Designing an antibody Fv against a Marinomonas HPt domain

The starting design is an antibody Fv that sits across a helical face and an adjoining loop of its target, an HPt (histidine-containing phosphotransfer) domain-containing protein from Marinomonas. Every structure and binding effect described here is inferred by computation, not observed in an experiment.

Target: MQDFDIVDYGNRLGNNKMLMTLVAKEFLTEGAGLVEQIMAQAAADDWNAVARTAHRIKGASAEVSGLAMSATAQQLEVVLEKQDIDAAKQVLEQLQKDYVALASALSNSAF

Starting design: VH: QVQLVESGGGVVQPGGSLRLSCAASGFTGGTLETHWVRQVPGKGLEWVAIIIFRRGLGYYADSVQGRFTISRDNSKKTLFLRMNSLRAEDTAVYYCAKSEKQHGYFDYWGQGTLVTVSS VL: DIQMTQSPSTLSASVGDRVTITCRASQGIDDRLAWYQQKPGKAPKLLIYKADERASGVPSRFSGSGSGTEFTLTITSLQPEDFATYYCQQSYDPPTFGQGTKVEIK

This is the structural model for those sequences.
Amino acid sequence: MQDFDIVDYGNRLGNNKMLMTLVAKEFLTEGAGLVEQIMAQAAADDWNAVARTAHRIKGASAEVSGLAMSATAQQLEVVLEKQDIDAAKQVLEQLQKDYVALASALSNSAF
Amino acid sequence: QVQLVESGGGVVQPGGSLRLSCAASGFTGGTLETHWVRQVPGKGLEWVAIIIFRRGLGYYADSVQGRFTISRDNSKKTLFLRMNSLRAEDTAVYYCAKSEKQHGYFDYWGQGTLVTVSS
Amino acid sequence: DIQMTQSPSTLSASVGDRVTITCRASQGIDDRLAWYQQKPGKAPKLLIYKADERASGVPSRFSGSGSGTEFTLTITSLQPEDFATYYCQQSYDPPTFGQGTKVEIK
């Protein structure tokens, strides 16, 4: 699964360079906040909140064609539906890695 | 029906400041990009700024970068353009314009508000 | 910035004429082009987007064509309400507009 699909991203935004830049910048701020929030929720054992935040992360990362991060967020929803907390912790670690990779790809892209 | 109404235009001295407002009604929930576009009377059109939804992040034409700020209120019903360090070349009718159905195409426009910068 | 150059600047025509307005981009913009109509004292009105798609409610006598760097707006049977100024606009980059083409009654 790609960290960032720039071709899909362009297709989603009409290949408008200004819009692609603006949406990417918005995600870099929002995504950092969401990852911080979901980690704090997990540390507090608030797994219902973790599931809700995972849903938001799935949508936000999909908007910037962050396919790996979106898929990992979806998997987090699935394992939490099964109440598998040990798996959820492992998926959260992967989610952090996926965010770092996506953020790096977006920051380094020339649209 | 979507309706956009600009206000806040007027006469101001060079170096002065002004805040324009754009009230939106009848919003359909399409794309969320909203723009300011200006036109010197009898002349062509110049794009000024864009805002998109969520955090209200703005992007600006080079001619206004650092002097103008686009923003939206918490209800997201009113768009603002704060204009600082105004120059004679900023004299124009200012339109708010909305890309509702297709990104980057302005399918809704207000009727404009005139800003005159003169000494 | 992508510069948009329209020609002609002014065009004189009669009701019923076929008129053609061209717009050239300083670099390739794929099909990311719009045409607007503006009458005195009024805001612009979107006619064409994506180079050749008519906006809602726009009469079929208006058509657009082109891709890359060269684009055309055609009005196949000019009506009295079509005397106006027409602008092209690119949506590939930060928006820029052509200088306008004024269509006047002959």

The prefixes H: and L: mark the binder's heavy and light chains, and unprefixed residues belong to the target. Numbering runs sequentially along each chain.

The target's M18 is surrounded by framework residue H:W47, by H:I50 and H:Y59 of CDR-H2, and by L:P94 and L:P95 of CDR-L3. CDR-H2 also covers L22, V23 and E26, and H:R54 forms salt bridges with E30 and E63. CDR-H3 meets L13 and L19, while the light chain hydrogen-bonds to G14, N16 and K17. Each mutant is built from, and compared with, the incumbent: the best design so far.

1. Q: What does H:L57I + H:Y59W + L:Y92G do? A: The mutant ranks worse. In the incumbent, H:L57 lies against L22, K25 and E26, H:Y59 against M18, and L:Y92 against K17. Tryptophan adds bulk and glycine may loosen CDR-L3, but the mutant cannot be placed reliably, so the cause is uncertain.

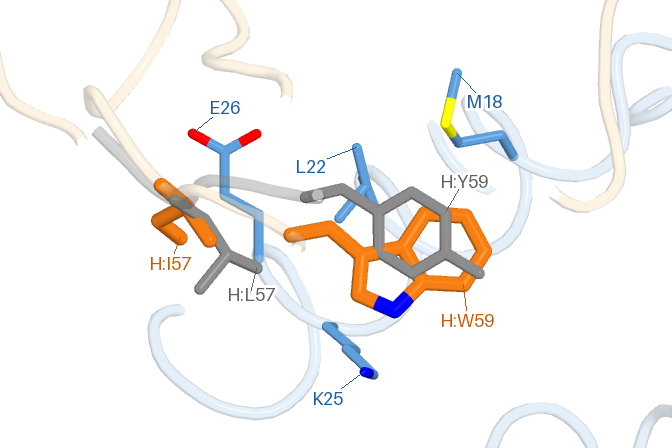
H:Y59W + H:L57I is shown near M18, L22, K25 and E26, with old side chains gray, new ones orange and target residues blue. These views use one predicted model apiece and draw its polar contacts as dashes; some don't hold up in repeat predictions, and the text doesn't count them.

2. Q: How does H:K101R + L:P94T fare? A: Predicted binding is far stronger, and this becomes the incumbent. L:T94 touches M18 as proline does, and neighboring L:D93 gains a hydrogen bond to the M18 backbone. Replacing proline may let the loop adjust. Neither H:K101 nor H:R101, in CDR-H3, makes steady target contact, but either change could contribute.

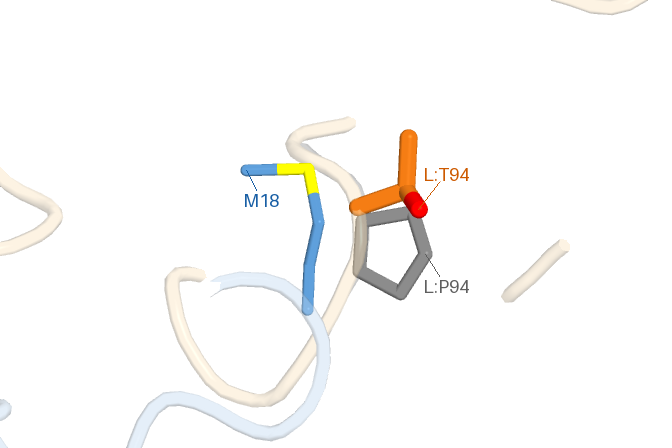
L:P94T is shown beside M18.

3. Q: What follows from H:R55N + H:Y59V + L:T94V? A: The combination is predicted to be harmful. H:N55 hydrogen-bonds to E26 but lacks arginine's contact with E30. H:V59 touches M18 and L22, and L:V94 stays against M18. Shortening the CDR-H2 side chains may cost some fit, though no change is isolated.

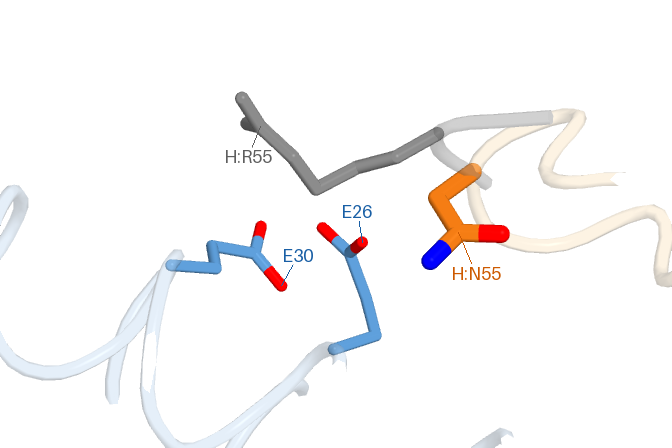
H:R55N appears with E26 and E30.

4. Q: What about H:L57Q + L:S91K + L:Y92Q? A: It ranks far worse. The binder shifts: H:Q57 trades L22 for a hydrogen bond to E26, L:K91 bonds to N11 and N15 instead of N16, and L:Q92 loses the backbone bond to K17. New heavy-chain contacts with N11 and R12 apparently cannot repay the lost hydrophobic packing around M18 and L22.

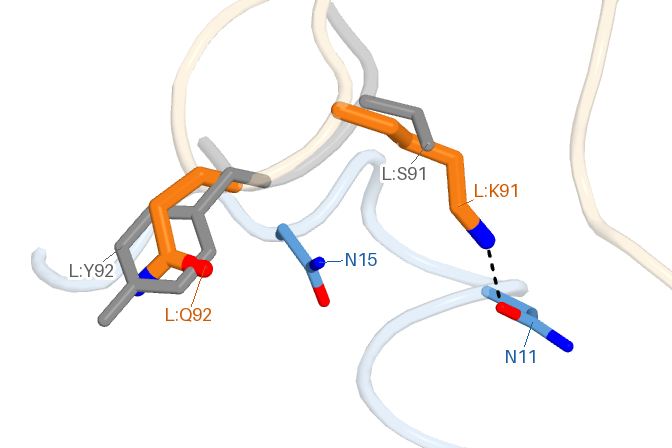
L:S91K + L:Y92Q is shown near N11 and N15, with the old binder laid onto the new pose.

5. Q: What is the effect of H:I52T? A: It is predicted to be harmless, and the incumbent stays. Isoleucine covers L22 and V23. Threonine keeps L22 and hydrogen-bonds to E26, while H:I50 picks up L22. These gains plausibly balance the loss of V23.

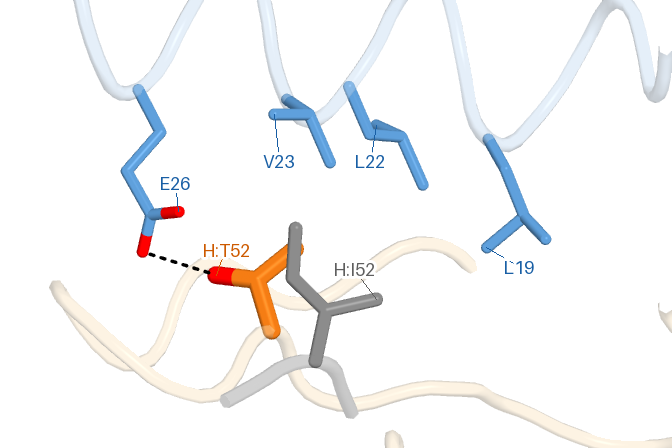
H:I52T is drawn with L19, L22, V23 and E26.

6. Q: How does H:L57I fare alone? A: The ranking hardly moves, so leucine stays. Contact passes from L22 to E26, suggesting that this CDR-H2 position tolerates a differently branched side chain of the same size.

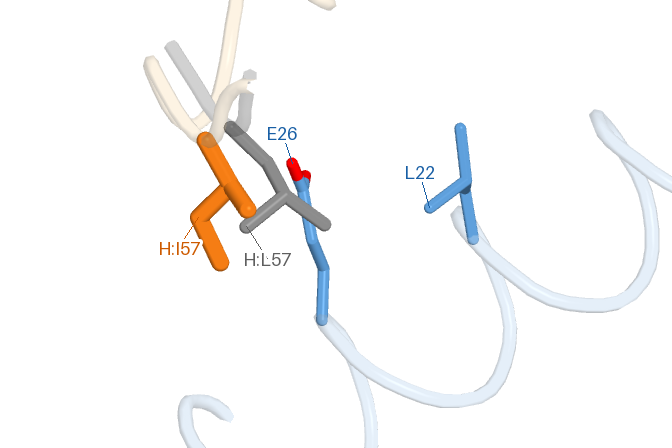
H:L57I appears beside L22 and E26.

7. Q: What does H:L57F + H:G104D + L:P95S do? A: Predicted binding is far weaker. In the incumbent, H:L57 touches L22, L:P95 touches M18, and H:G104 has no steady partner. The changes add bulk, charge and flexibility together, and without a dependable model of the complex, contacts cannot explain the result.

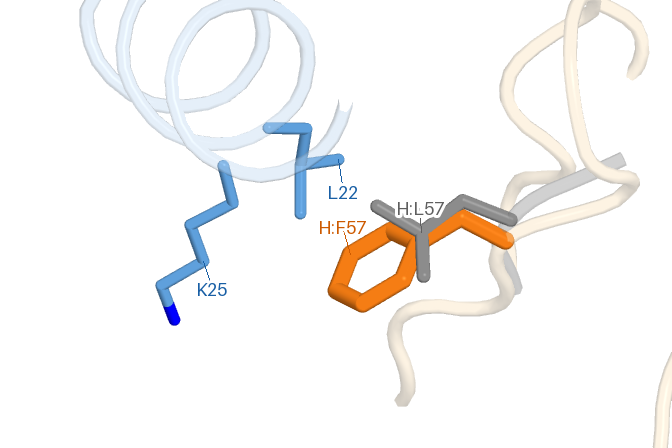
H:L57F is shown near L22 and K25, with the mutant laid onto the earlier design's pose.

8. Q: What follows from H:Y59I? A: The mutant ranks worse. Tyrosine rests against M18, whereas isoleucine meets L22 instead. Valine here keeps M18 yet also belongs to a poorer mutant, so tyrosine's shape may matter beyond simply reaching the methionine.

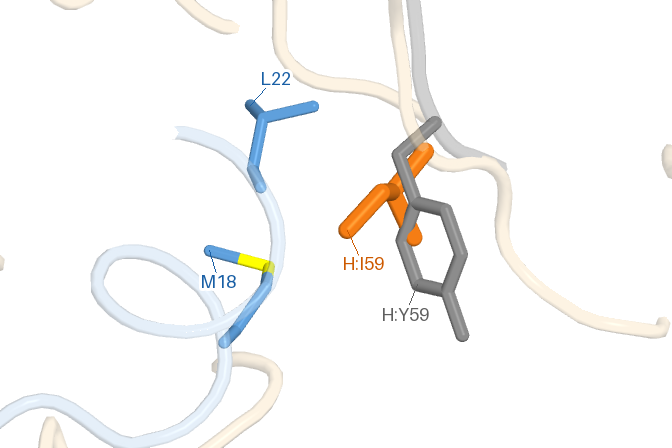
H:Y59I is drawn with M18 and L22.

9. Q: What about H:I50Y + H:L57E? A: The pair is predicted to be very harmful. H:I50 contacts M18 and L19, while the larger tyrosine contacts L19 and L22. H:E57 gives up L22 for a salt bridge with K25, but lies close to the negative E26. Both disturbed packing at M18 and charge repulsion may contribute.

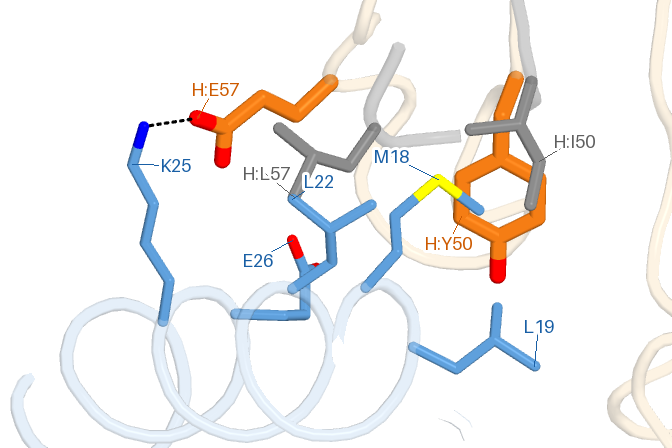
H:I50Y + H:L57E appears with M18, L19, L22, K25 and E26.

10. Q: What is the effect of H:I52T + H:R55V + H:H103K? A: It ranks better, and all three changes carry forward. H:T52 exchanges hydrophobic contacts for a hydrogen bond to E26, which H:R54 now also engages. H:V55 preserves arginine's contacts with E26 and E30, suggesting that charge is dispensable there. In CDR-H3, lysine keeps histidine's bond to the R12 backbone, adds one to the N11 backbone, and touches G14 instead of L13 and L19. Its flexible reach and amino group suit backbone carbonyls, but the credit cannot be divided.

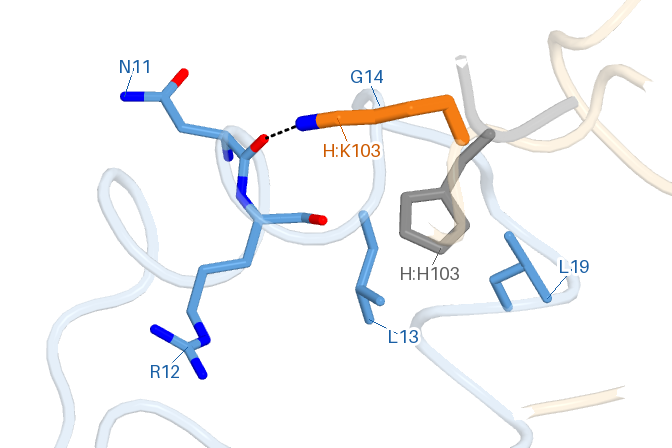
H:H103K is shown with N11, R12, L13, G14 and L19.

11. Q: How does H:I50V + H:T52I + H:G56S fare? A: Predicted binding is weaker. H:V50 keeps M18 but loses L22, H:I52 regains L22 and V23 at the expense of the E26 bond, and H:S56 lacks glycine's glancing contact with E26. Contacts with A60 and K25 also disappear, so CDR-H2 may be seated less well overall.

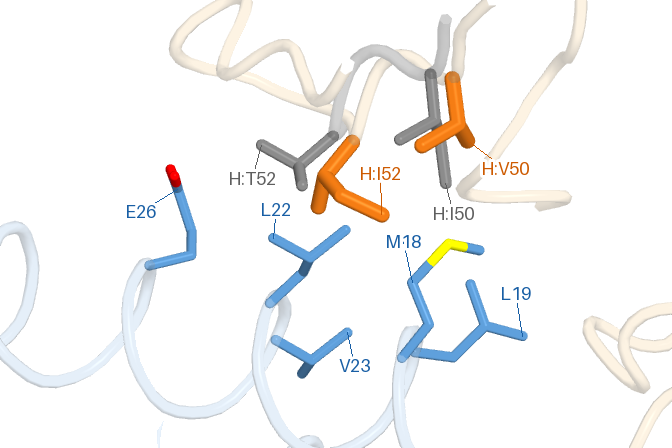
H:T52I + H:I50V is drawn with M18, L19, L22, V23 and E26.

12. Q: What does H:R54E + H:G104S + L:R32K do? A: The mutant ranks worse. H:E54 loses the E30 salt bridge and puts negative charge near E30 and E63, a likely penalty. H:S104 gains a hydrogen bond to N16, but H:K103 lets go of N11 and G14. In CDR-L1, L:K32 bonds to the backbone of G14 rather than N15.

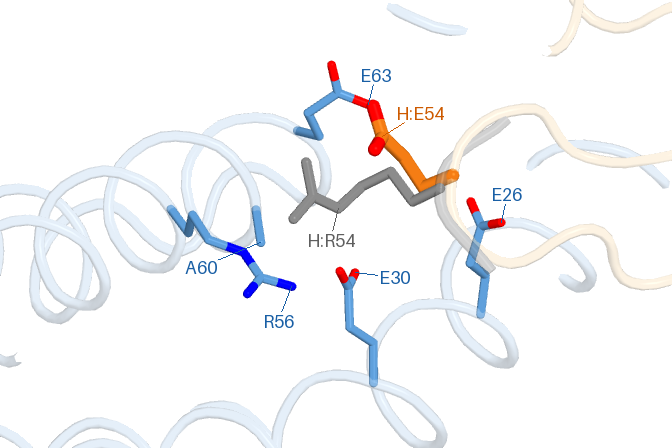
H:R54E appears among E26, E30, R56, A60 and E63.

13. Q: What follows from H:K103Y + L:S91H + L:T94F? A: Predicted binding is about the same, and the incumbent stays. H:Y103 keeps N11 and G14, loses the R12 bond and adds L13. L:H91 retains the N16 bond, which uses the binder's backbone. L:F94 still meets M18, although H:Y59 loses M18 and H:L57 loses K25. The larger rings may roughly make up for these losses.

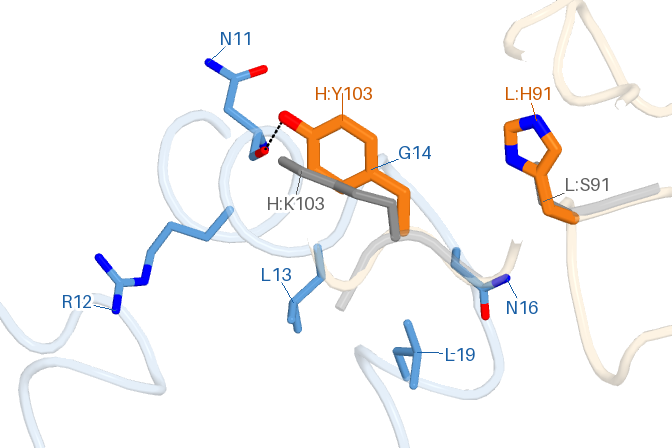
H:K103Y + L:S91H is shown with N11, R12, L13, G14, N16 and L19.

14. Q: What about H:E33H + H:L57E + H:G104N? A: This set is predicted to be harmful. H:N104 sits against N16 and L19, which glycine only grazes. However, H:H33 in CDR-H1 loses a faint contact with L19, and H:E57 leaves K25 and scarcely reaches E26. Further losses at L22, L13 and N11 may help outweigh the gain.

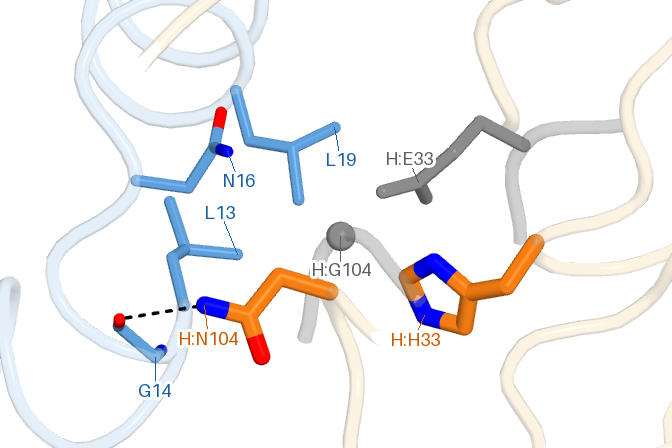
H:G104N + H:E33H is drawn with L13, G14, N16 and L19.

15. Q: What does H:L57I do in the present incumbent? A: It ranks about level and is not kept. Both side chains lie along K25 and E26, presumably offering similar nonpolar surface to the carbon stems of these charged residues.

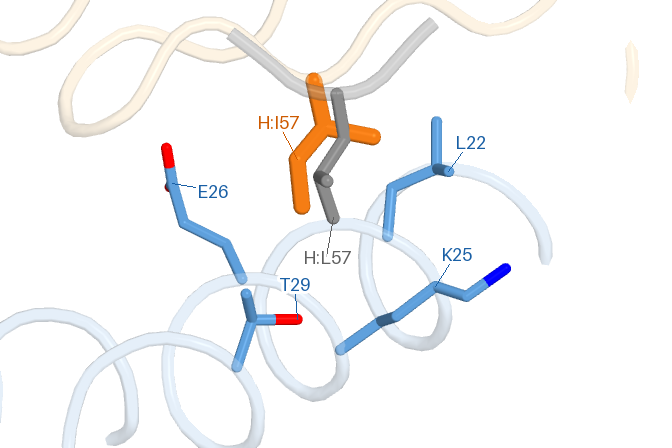
H:L57I appears with L22, K25, E26 and T29.

16. Q: How does H:G104V fare? A: It is predicted to be helpful and becomes the incumbent. Where glycine only brushes N16 and L19, valine nestles against both and reaches M18. Nearby H:K103 gains L13 and loses its N11 bond, while H:E33 comes near the like-charged E26. Valine probably fills a largely hydrophobic gap. Aspartate, serine and asparagine here appear only alongside other changes, so their own effects are unknown.

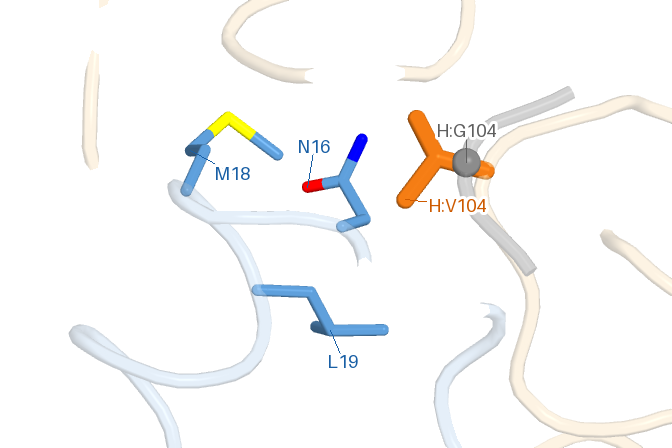
H:G104V is shown beside N16, M18 and L19.

The best design overall is mutant 16, carrying H:I52T + H:R55V + H:K101R + H:H103K + H:G104V + L:P94T. It ranks far better than the start, and its interface is predicted with confidence.

Final design: VH: QVQLVESGGGVVQPGGSLRLSCAASGFTGGTLETHWVRQVPGKGLEWVAIITFRVGLGYYADSVQGRFTISRDNSKKTLFLRMNSLRAEDTAVYYCAKSERQKVYFDYWGQGTLVTVSS VL: DIQMTQSPSTLSASVGDRVTITCRASQGIDDRLAWYQQKPGKAPKLLIYKADERASGVPSRFSGSGSGTEFTLTITSLQPEDFATYYCQQSYDTPTFGQGTKVEIK

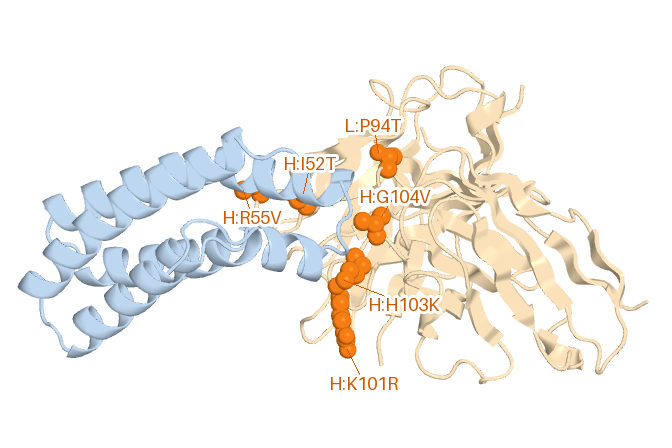
The final complex is shown with the target pale blue, the binder pale orange and side chains that differ from the start as orange spheres.

What does this target want from a binder? The predictions favor close nonpolar packing around M18, L19 and L22, supplied by aromatic H:W47 and H:Y59 together with H:I50, H:V104 and L:P95. Single changes support valine over glycine at H:104 and tyrosine over isoleucine at H:59. Leucine and isoleucine serve about equally at H:57, and threonine suits L:94.

Around that core, the predictions favor polar partners. H:T52 hydrogen-bonds to E26, H:Q102 to E63, and positive H:R54 pairs with E30. The long donors H:K103 and L:R32 reach the target backbone at R12 and N15, while the backbone of L:91 to L:93 holds N16 and K17.

The predictions argue against acidic residues at H:54 or H:57, a large ring at H:50, and changes that strip packing from M18 and L22. These warnings come mostly from combined changes, so they are less certain for any one position.